Target, a nucleotidyltransferase family protein from Gleimia hominis: MTVLKDNGMYDPAVFGSSARQEDSDQSDLDIVVSTDKPLGFFSLAVVQEKLSNLVGVPVDLVYRQSLLPDVSKQIEQESIAI

Starting binder, a nanobody numbered sequentially along its chain: QVQLVESGGGVVQAGGSLRLSCAASGSVSNIAMVAWYRQAPGNVRRLVAAINTRDGSANYEDSVRGRFTISRDNAENTVSLQMNSLKPEDTAIYYCNVRKYDPARGYYKSSWGQGTQVTVSS

This is the structural model for those sequences.
Amino acid sequence: MTVLKDNGMYDPAVFGSSARQEDSDQSDLDIVVSTDKPLGFFSLAVVQEKLSNLVGVPVDLVYRQSLLPDVSKQIEQESIAI
Amino acid sequence: QVQLVESGGGVVQAGGSLRLSCAASGSVSNIAMVAWYRQAPGNVRRLVAAINTRDGSANYEDSVRGRFTISRDNAENTVSLQMNSLKPEDTAIYYCNVRKYDPARGYYKSSWGQGTQVTVSS
Repeated sequence: MTVLKDNGMYDPAVFGSSARQEDSDQSDLDIVVSTDKPLGFFSLAVVQEKLSNLVGVPVDLVYRQSLLPDVSKQIEQESIAI
Repeated sequence: QVQLVESGGGVVQAGGSLRLSCAASGSVSNIAMVAWYRQAPGNVRRLVAAINTRDGSANYEDSVRGRFTISRDNAENTVSLQMNSLKPEDTAIYYCNVRKYDPARGYYKSSWGQGTQVTVSS
């Protein structure tokens, strides 16, 4: 996905209720990504906006590098590469 | 869970001003950023302005820079968007958004308000 690549983000995967197929009333899509240069909150919000518009639902981006080990393990067990 | 309610929208002549407010209630701790987005008819939702709650820094989309000011009021749990020199192109539904750390999940999530309509007539 060009938006992610242009912002130094790679290895995207869907996780959370969408990956577990439990999003009966949830509209948000949770995506975890890797990056070597984390963006500040505003720049991250711009990337999320672009992704949300491409996907058609609000997107929350999460950096793998920002996760505590237990949370990272849970996310990777349920995630679906995209 | 945080609840967001926008207010202050309405109809105004070009060149006029409006002030939007976003009131947060419920679980309001750990909010890192508050933002305003807008969605014009037939268009996608776009980021307008954001304020970092830790250091107070504000950022703006280029088309509103110098005309719009985002601020956090001392009343706590409210963020305002002062919109001056309004143009017909500013007509949109304006949404409040917060990015809040969810300790049960261990990462940040967004929450959205219902939106408030701003209409700028020429």

The site combined a helical face (target Phe41, Phe42, Ala45 and Glu49), acidic strand residues (Asp30 and Asp60), and a hydrophobic patch (Phe15, Val62, Leu67 and Ile75). All structures and binding outcomes here were computed, not measured. Each mutant was compared with its parent, the best design up to that point, and replacements always refer to the binder.

Tyr107Met changed a CDR3 residue whose ring lay against target Phe15, Val62 and Ile75. With methionine in place, the binder was predicted to underperform the parent. No reliable pose emerged, but a flexible chain plausibly covered this patch less well than a broad ring.

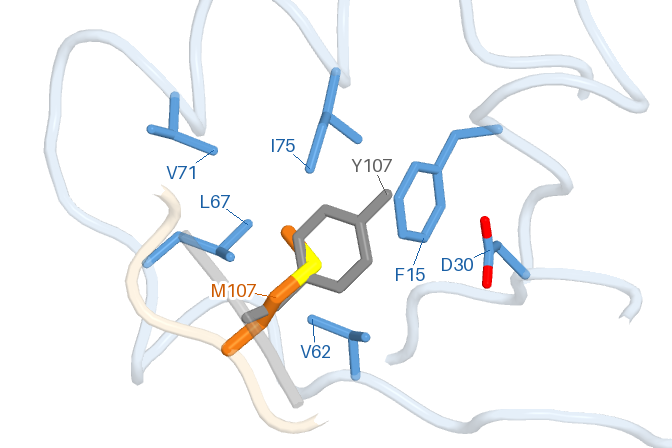
Tyr107Met, with the old side chain gray, the new one orange, and target residues including Phe15, Val62 and Ile75 blue. In every panel, a dashed line is a polar contact in that particular model; the text follows the consensus of the predictions, so the two can differ.

Asn52Phe replaced a CDR2 residue that only grazed target Phe41. The change sharply decreased predicted affinity. The complex could not be modelled with confidence; perhaps there was no room for another ring, despite the aromatic surface nearby.

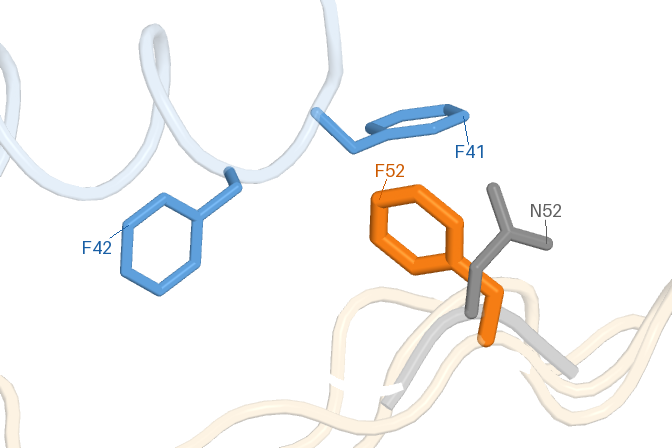
Asn52Phe beside target Phe41 and Phe42.

Tyr108Arg exchanged a CDR3 ring that rested on target Phe41. Computed binding was far worse than the parent's. The pose was uncertain, though a charged, flexible side chain was probably a poor substitute for aromatic packing.

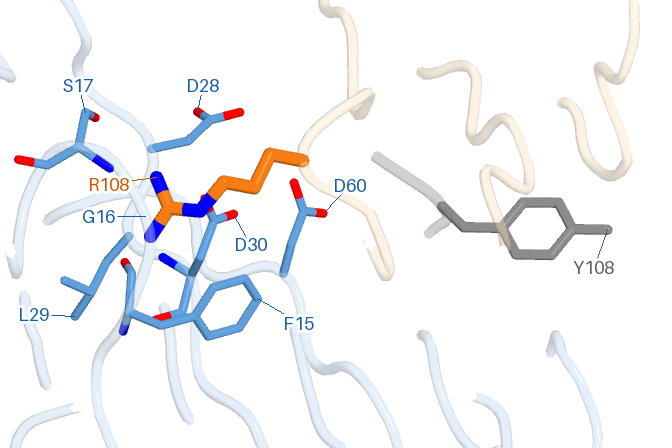
Tyr108Arg overlaid on the parent's pose, with target Phe15, Asp28, Asp30 and Asp60.

Tyr107Gly removed the side chain that met target Phe15, Val62 and Ile75. This mutant was predicted to fall far short of the parent and had no dependable pose. Glycine presumably left the patch uncovered and may also have loosened the loop.

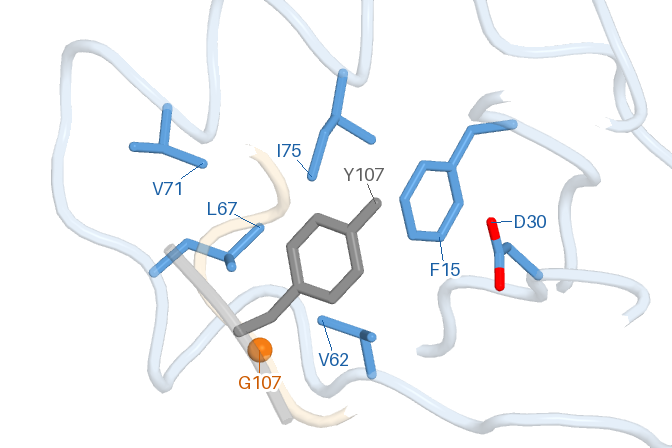
Tyr107Gly with target Phe15, Val62, Leu67 and Ile75.

Tyr107Asn put a small amide in place of the same ring on the target's hydrophobic patch. The replacement greatly reduced modelled affinity. Its contacts could not be assigned, but asparagine was likely too short and polar for that surface.

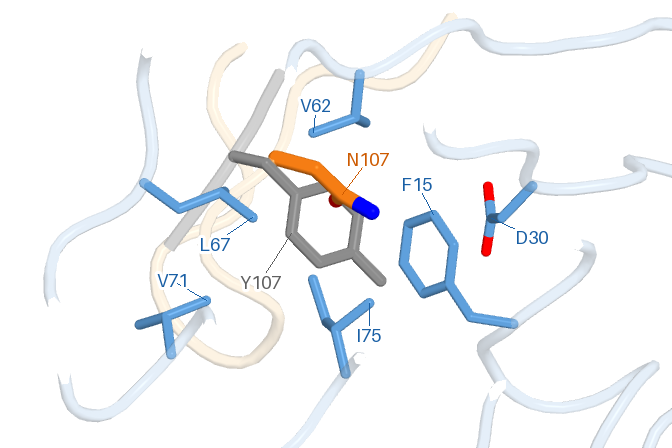
Tyr107Asn overlaid on the parent's pose, near target Phe15, Val62 and Ile75.

Ser110Gln lengthened a CDR3 residue that hydrogen-bonded to target Asp60 through both backbone and side chain. Predicted binding was far better, and this mutant became the parent. Gln110 kept the backbone bond and reached the backbone of target Val59, suggesting that the extra length was useful. The gain came even though binder Arg99 lost its salt bridge to target Asp60 and its bond to the target Leu61 backbone, and binder Tyr108 came off target Phe41.

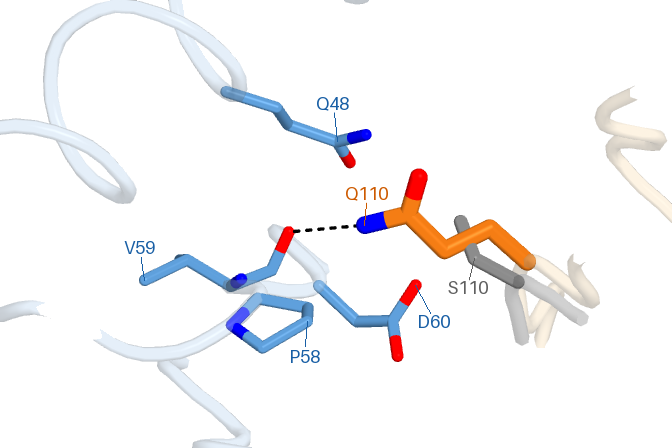
Ser110Gln with target Gln48, Pro58, Val59 and Asp60.

Arg99Ile changed a CDR3 residue that by then only leaned on target Phe41. With isoleucine, the binder was predicted to outbind the parent, and the replacement was kept. Ile99 still touched that ring, binder Tyr108 returned to it, Met33 reached target Phe42, and Gln110 added a hydrogen bond to target Asp60, while binder Leu47 left target Ala45. A compact hydrophobe probably suited this spot better than a charge without its partner.

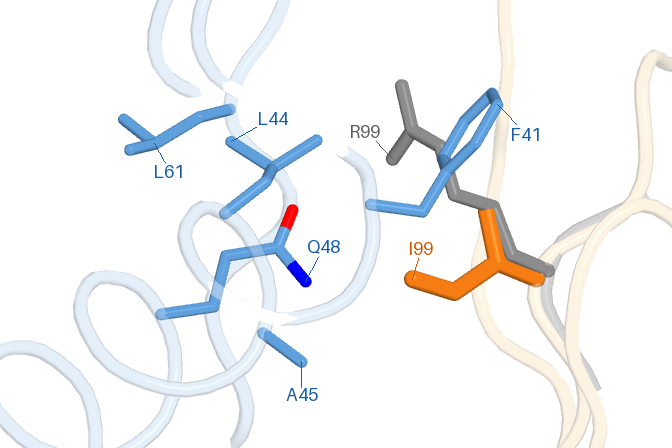
Arg99Ile with target Phe41, Ala45 and Gln48.

Arg105Ser shortened a CDR3 residue that made only glancing contact with target Val71. The change cut predicted affinity severely and left no trustworthy pose. So slight a contact did not explain the loss.

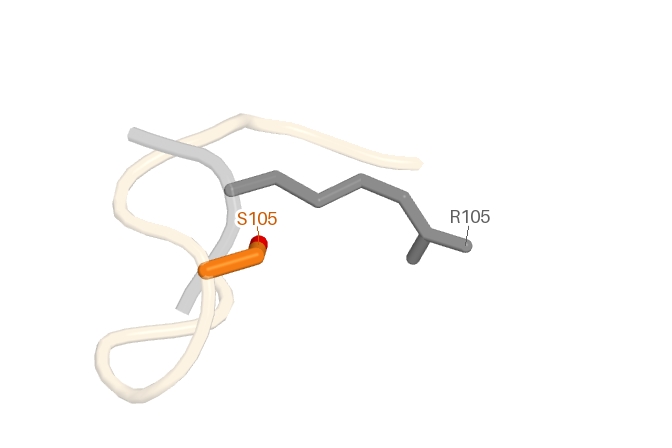
Arg105Ser overlaid on the parent's pose, with no target residue close enough to draw.

Tyr107Leu replaced the ring that now contacted target Phe15, Val62, Leu67 and Ile75. Modelled binding was much worse than the parent's. Leucine missed Ile75 while keeping the rest, and binder Met33 lost target Phe42. Hydrophobicity alone seemed insufficient without tyrosine's reach and shape.

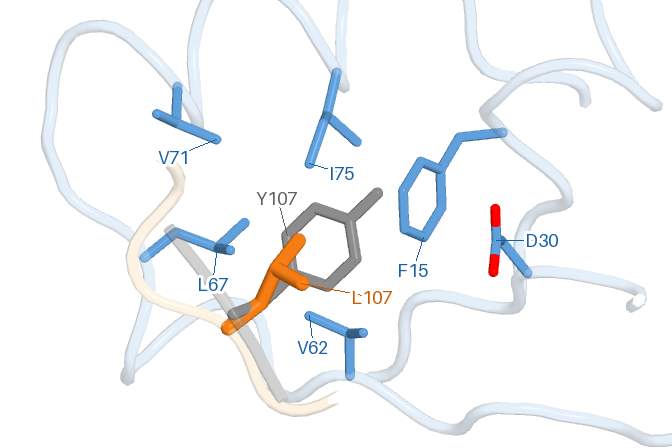
Tyr107Leu among target Phe15, Val62, Leu67 and Ile75.

Tyr108Arg was tried in the current parent, where the tyrosine again lay on target Phe41. The binder was predicted to trail the parent badly, and its placement was unreliable. Similar results in both backgrounds suggested that the ring helped hold the interface or shape CDR3.

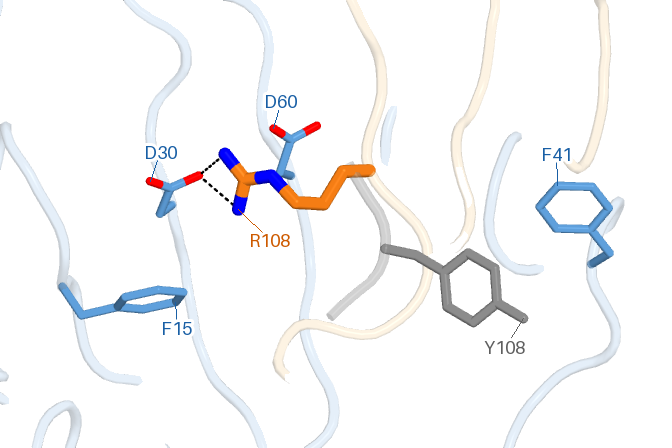
Tyr108Arg with target Phe15, Asp30, Phe41 and Asp60.

Lys109Glu reversed the charge of a CDR3 residue salt-bridged to target Asp30 and Asp60. The change greatly decreased computed affinity. No convincing pose was found, but repulsion between glutamate and the aspartates was the likely cause.

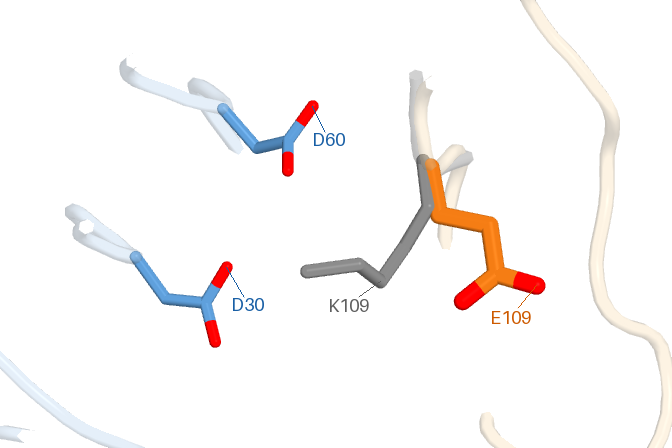
Lys109Glu overlaid on the parent's pose, beside target Asp30 and Asp60.

Tyr107Arg put a long, charged side chain where the ring met target Phe15, Val62, Leu67 and Ile75. Predicted binding was far below the parent's, with no settled pose. Length apparently could not compensate for bringing a charge onto a nonpolar surface.

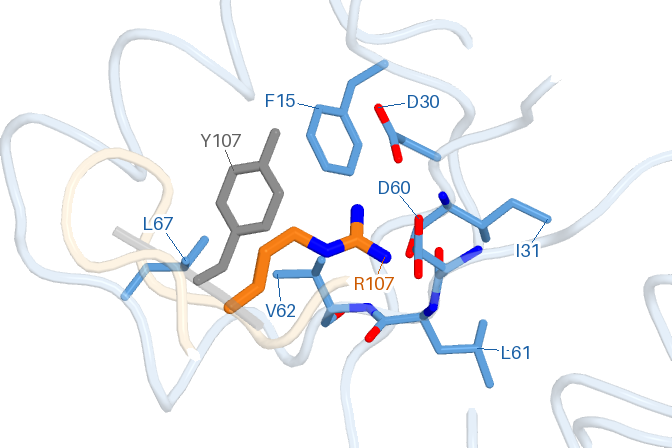
Tyr107Arg overlaid on the parent's pose, with target Phe15, Asp30, Asp60, Val62 and Leu67.

Gly106Ala added a methyl group to a CDR3 residue that brushed target Leu67 and Val71. With alanine there, the binder was predicted to underperform the parent by a wide margin. Its contacts remained unclear; the loop may have needed glycine's backbone freedom or its small size.

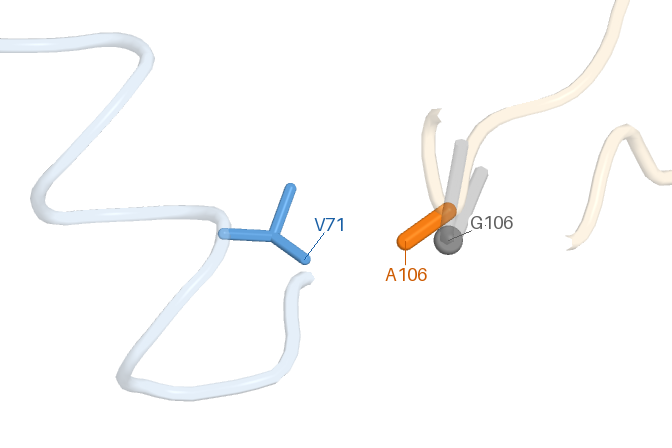
Gly106Ala beside target Val71.

Met33Val shortened a CDR1 residue lying across target Phe41 and Phe42. The replacement lowered predicted affinity. Valine held Phe41 but lost Phe42, and a new contact between binder Tyr37 and target Glu49 evidently did not make up for the shorter reach.

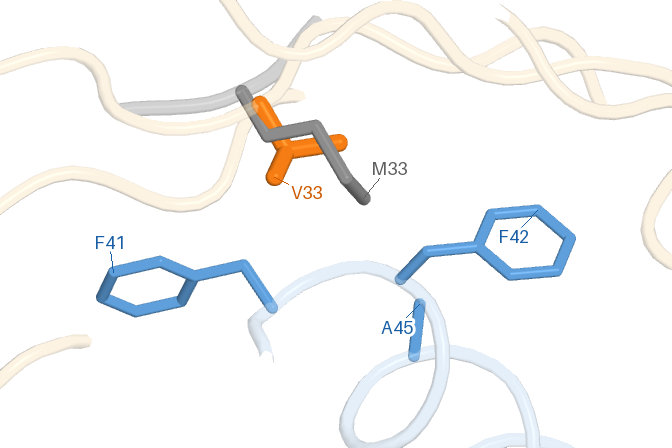
Met33Val with target Phe41, Phe42 and Ala45.

Lys109Tyr swapped the amine paired with target Asp30 and Asp60 for a neutral ring. Computed binding was far poorer than the parent's, and the pose was in doubt. Together with the glutamate mutant, this pointed to a need for positive charge here.

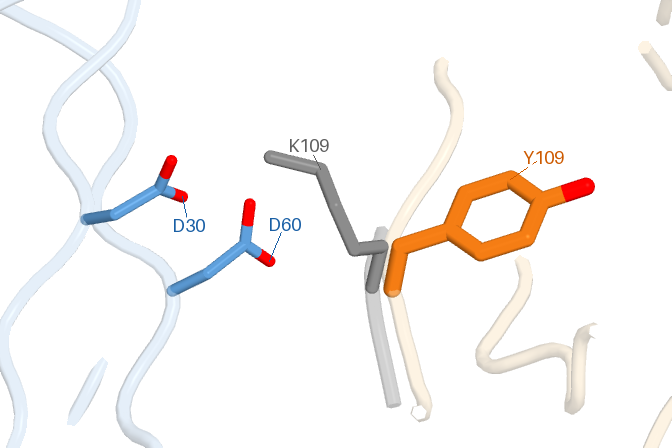
Lys109Tyr overlaid on the parent's pose, near target Asp30 and Asp60.

Gln110Ser restored the original residue where glutamine hydrogen-bonded to target Val59 and Asp60 and also nestled against Asp60. The binder was predicted to fall well behind the parent. Serine kept the bonds to Asp60 but lost that packing and the Val59 backbone bond, supporting the idea that glutamine's reach mattered.

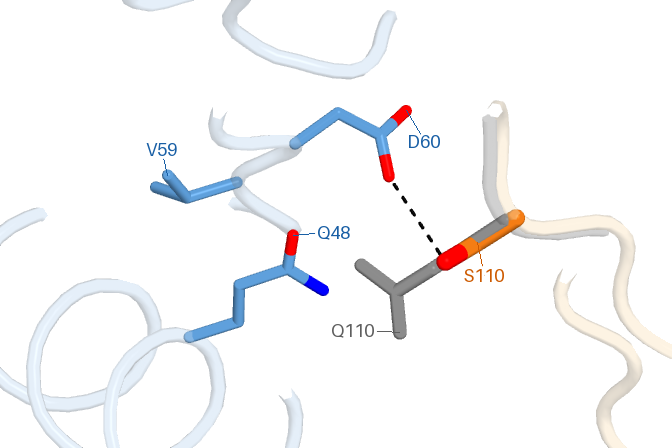
Gln110Ser with target Gln48, Val59 and Asp60.

Met33Leu put a branched side chain where methionine spanned target Phe41 and Phe42. The change increased predicted affinity and was carried forward. Leucine, unlike valine, touched both rings. Unchanged contacts did not explain the gain over methionine, though leucine may have offered enough reach with less flexibility.

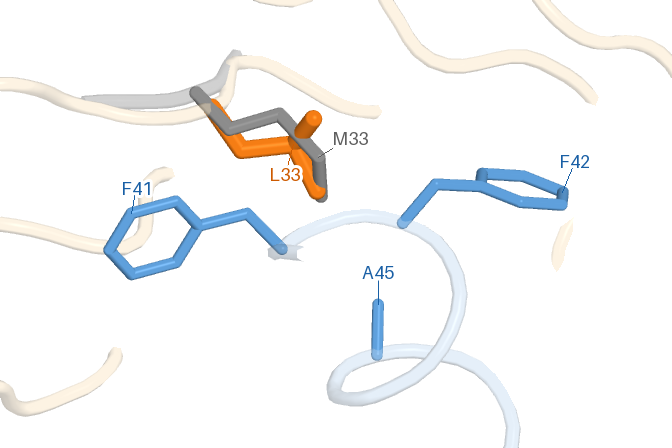
Met33Leu with target Phe41, Phe42 and Ala45.

Asn52Glu introduced a charge at a CDR2 position that by then had no consistent target contact. Modelled binding was on par with that of the parent, which was retained. Glutamate only skimmed target Phe41 and Phe42, so it probably sat at the rim, accommodated more easily than the rigid phenylalanine tried earlier.

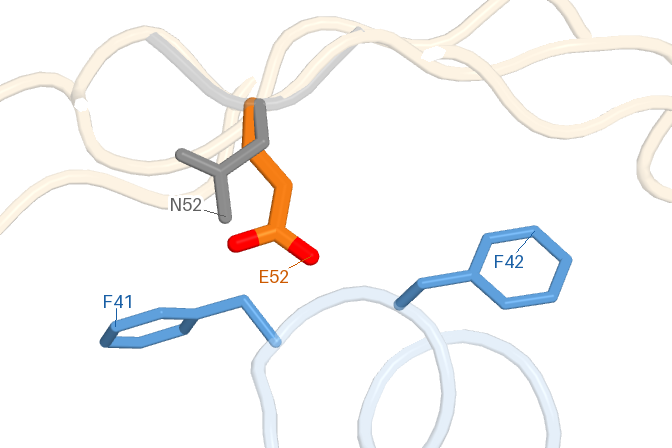
Asn52Glu beside target Phe41 and Phe42.

The best design carried Met33Leu, Arg99Ile and Ser110Gln, had a confidently modelled interface, and was predicted to bind far better than the start: QVQLVESGGGVVQAGGSLRLSCAASGSVSNIALVAWYRQAPGNVRRLVAAINTRDGSANYEDSVRGRFTISRDNAENTVSLQMNSLKPEDTAIYYCNVIKYDPARGYYKQSWGQGTQVTVSS

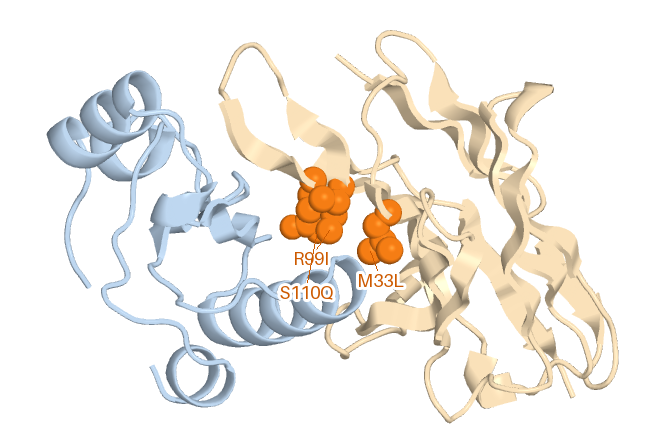
The final complex, with the target pale blue, the binder pale orange, and side chains that differ from the start as orange spheres.

For this target, the predictions favored hydrophobic cover over its Phe41 and Phe42, supplied by leucine at binder position 33, isoleucine at 99 and tyrosine at 108, with binder Ala32, Leu47, Ala50 and Asn59 alongside. The target's Phe15, Val62, Leu67 and Ile75 were best served by tyrosine at 107. Its strands called for polar partners: lysine at 109 to pair with target Asp30 and Asp60, and glutamine at 110 to bond with Asp60 and the Val59 backbone.

The predictions also favored keeping binder Arg105 and Gly106, however little they touched the target. They argued against short side chains at 33 and 110, phenylalanine at 52, nonaromatic replacements at 107, arginine at 108, and loss of the positive charge at 109.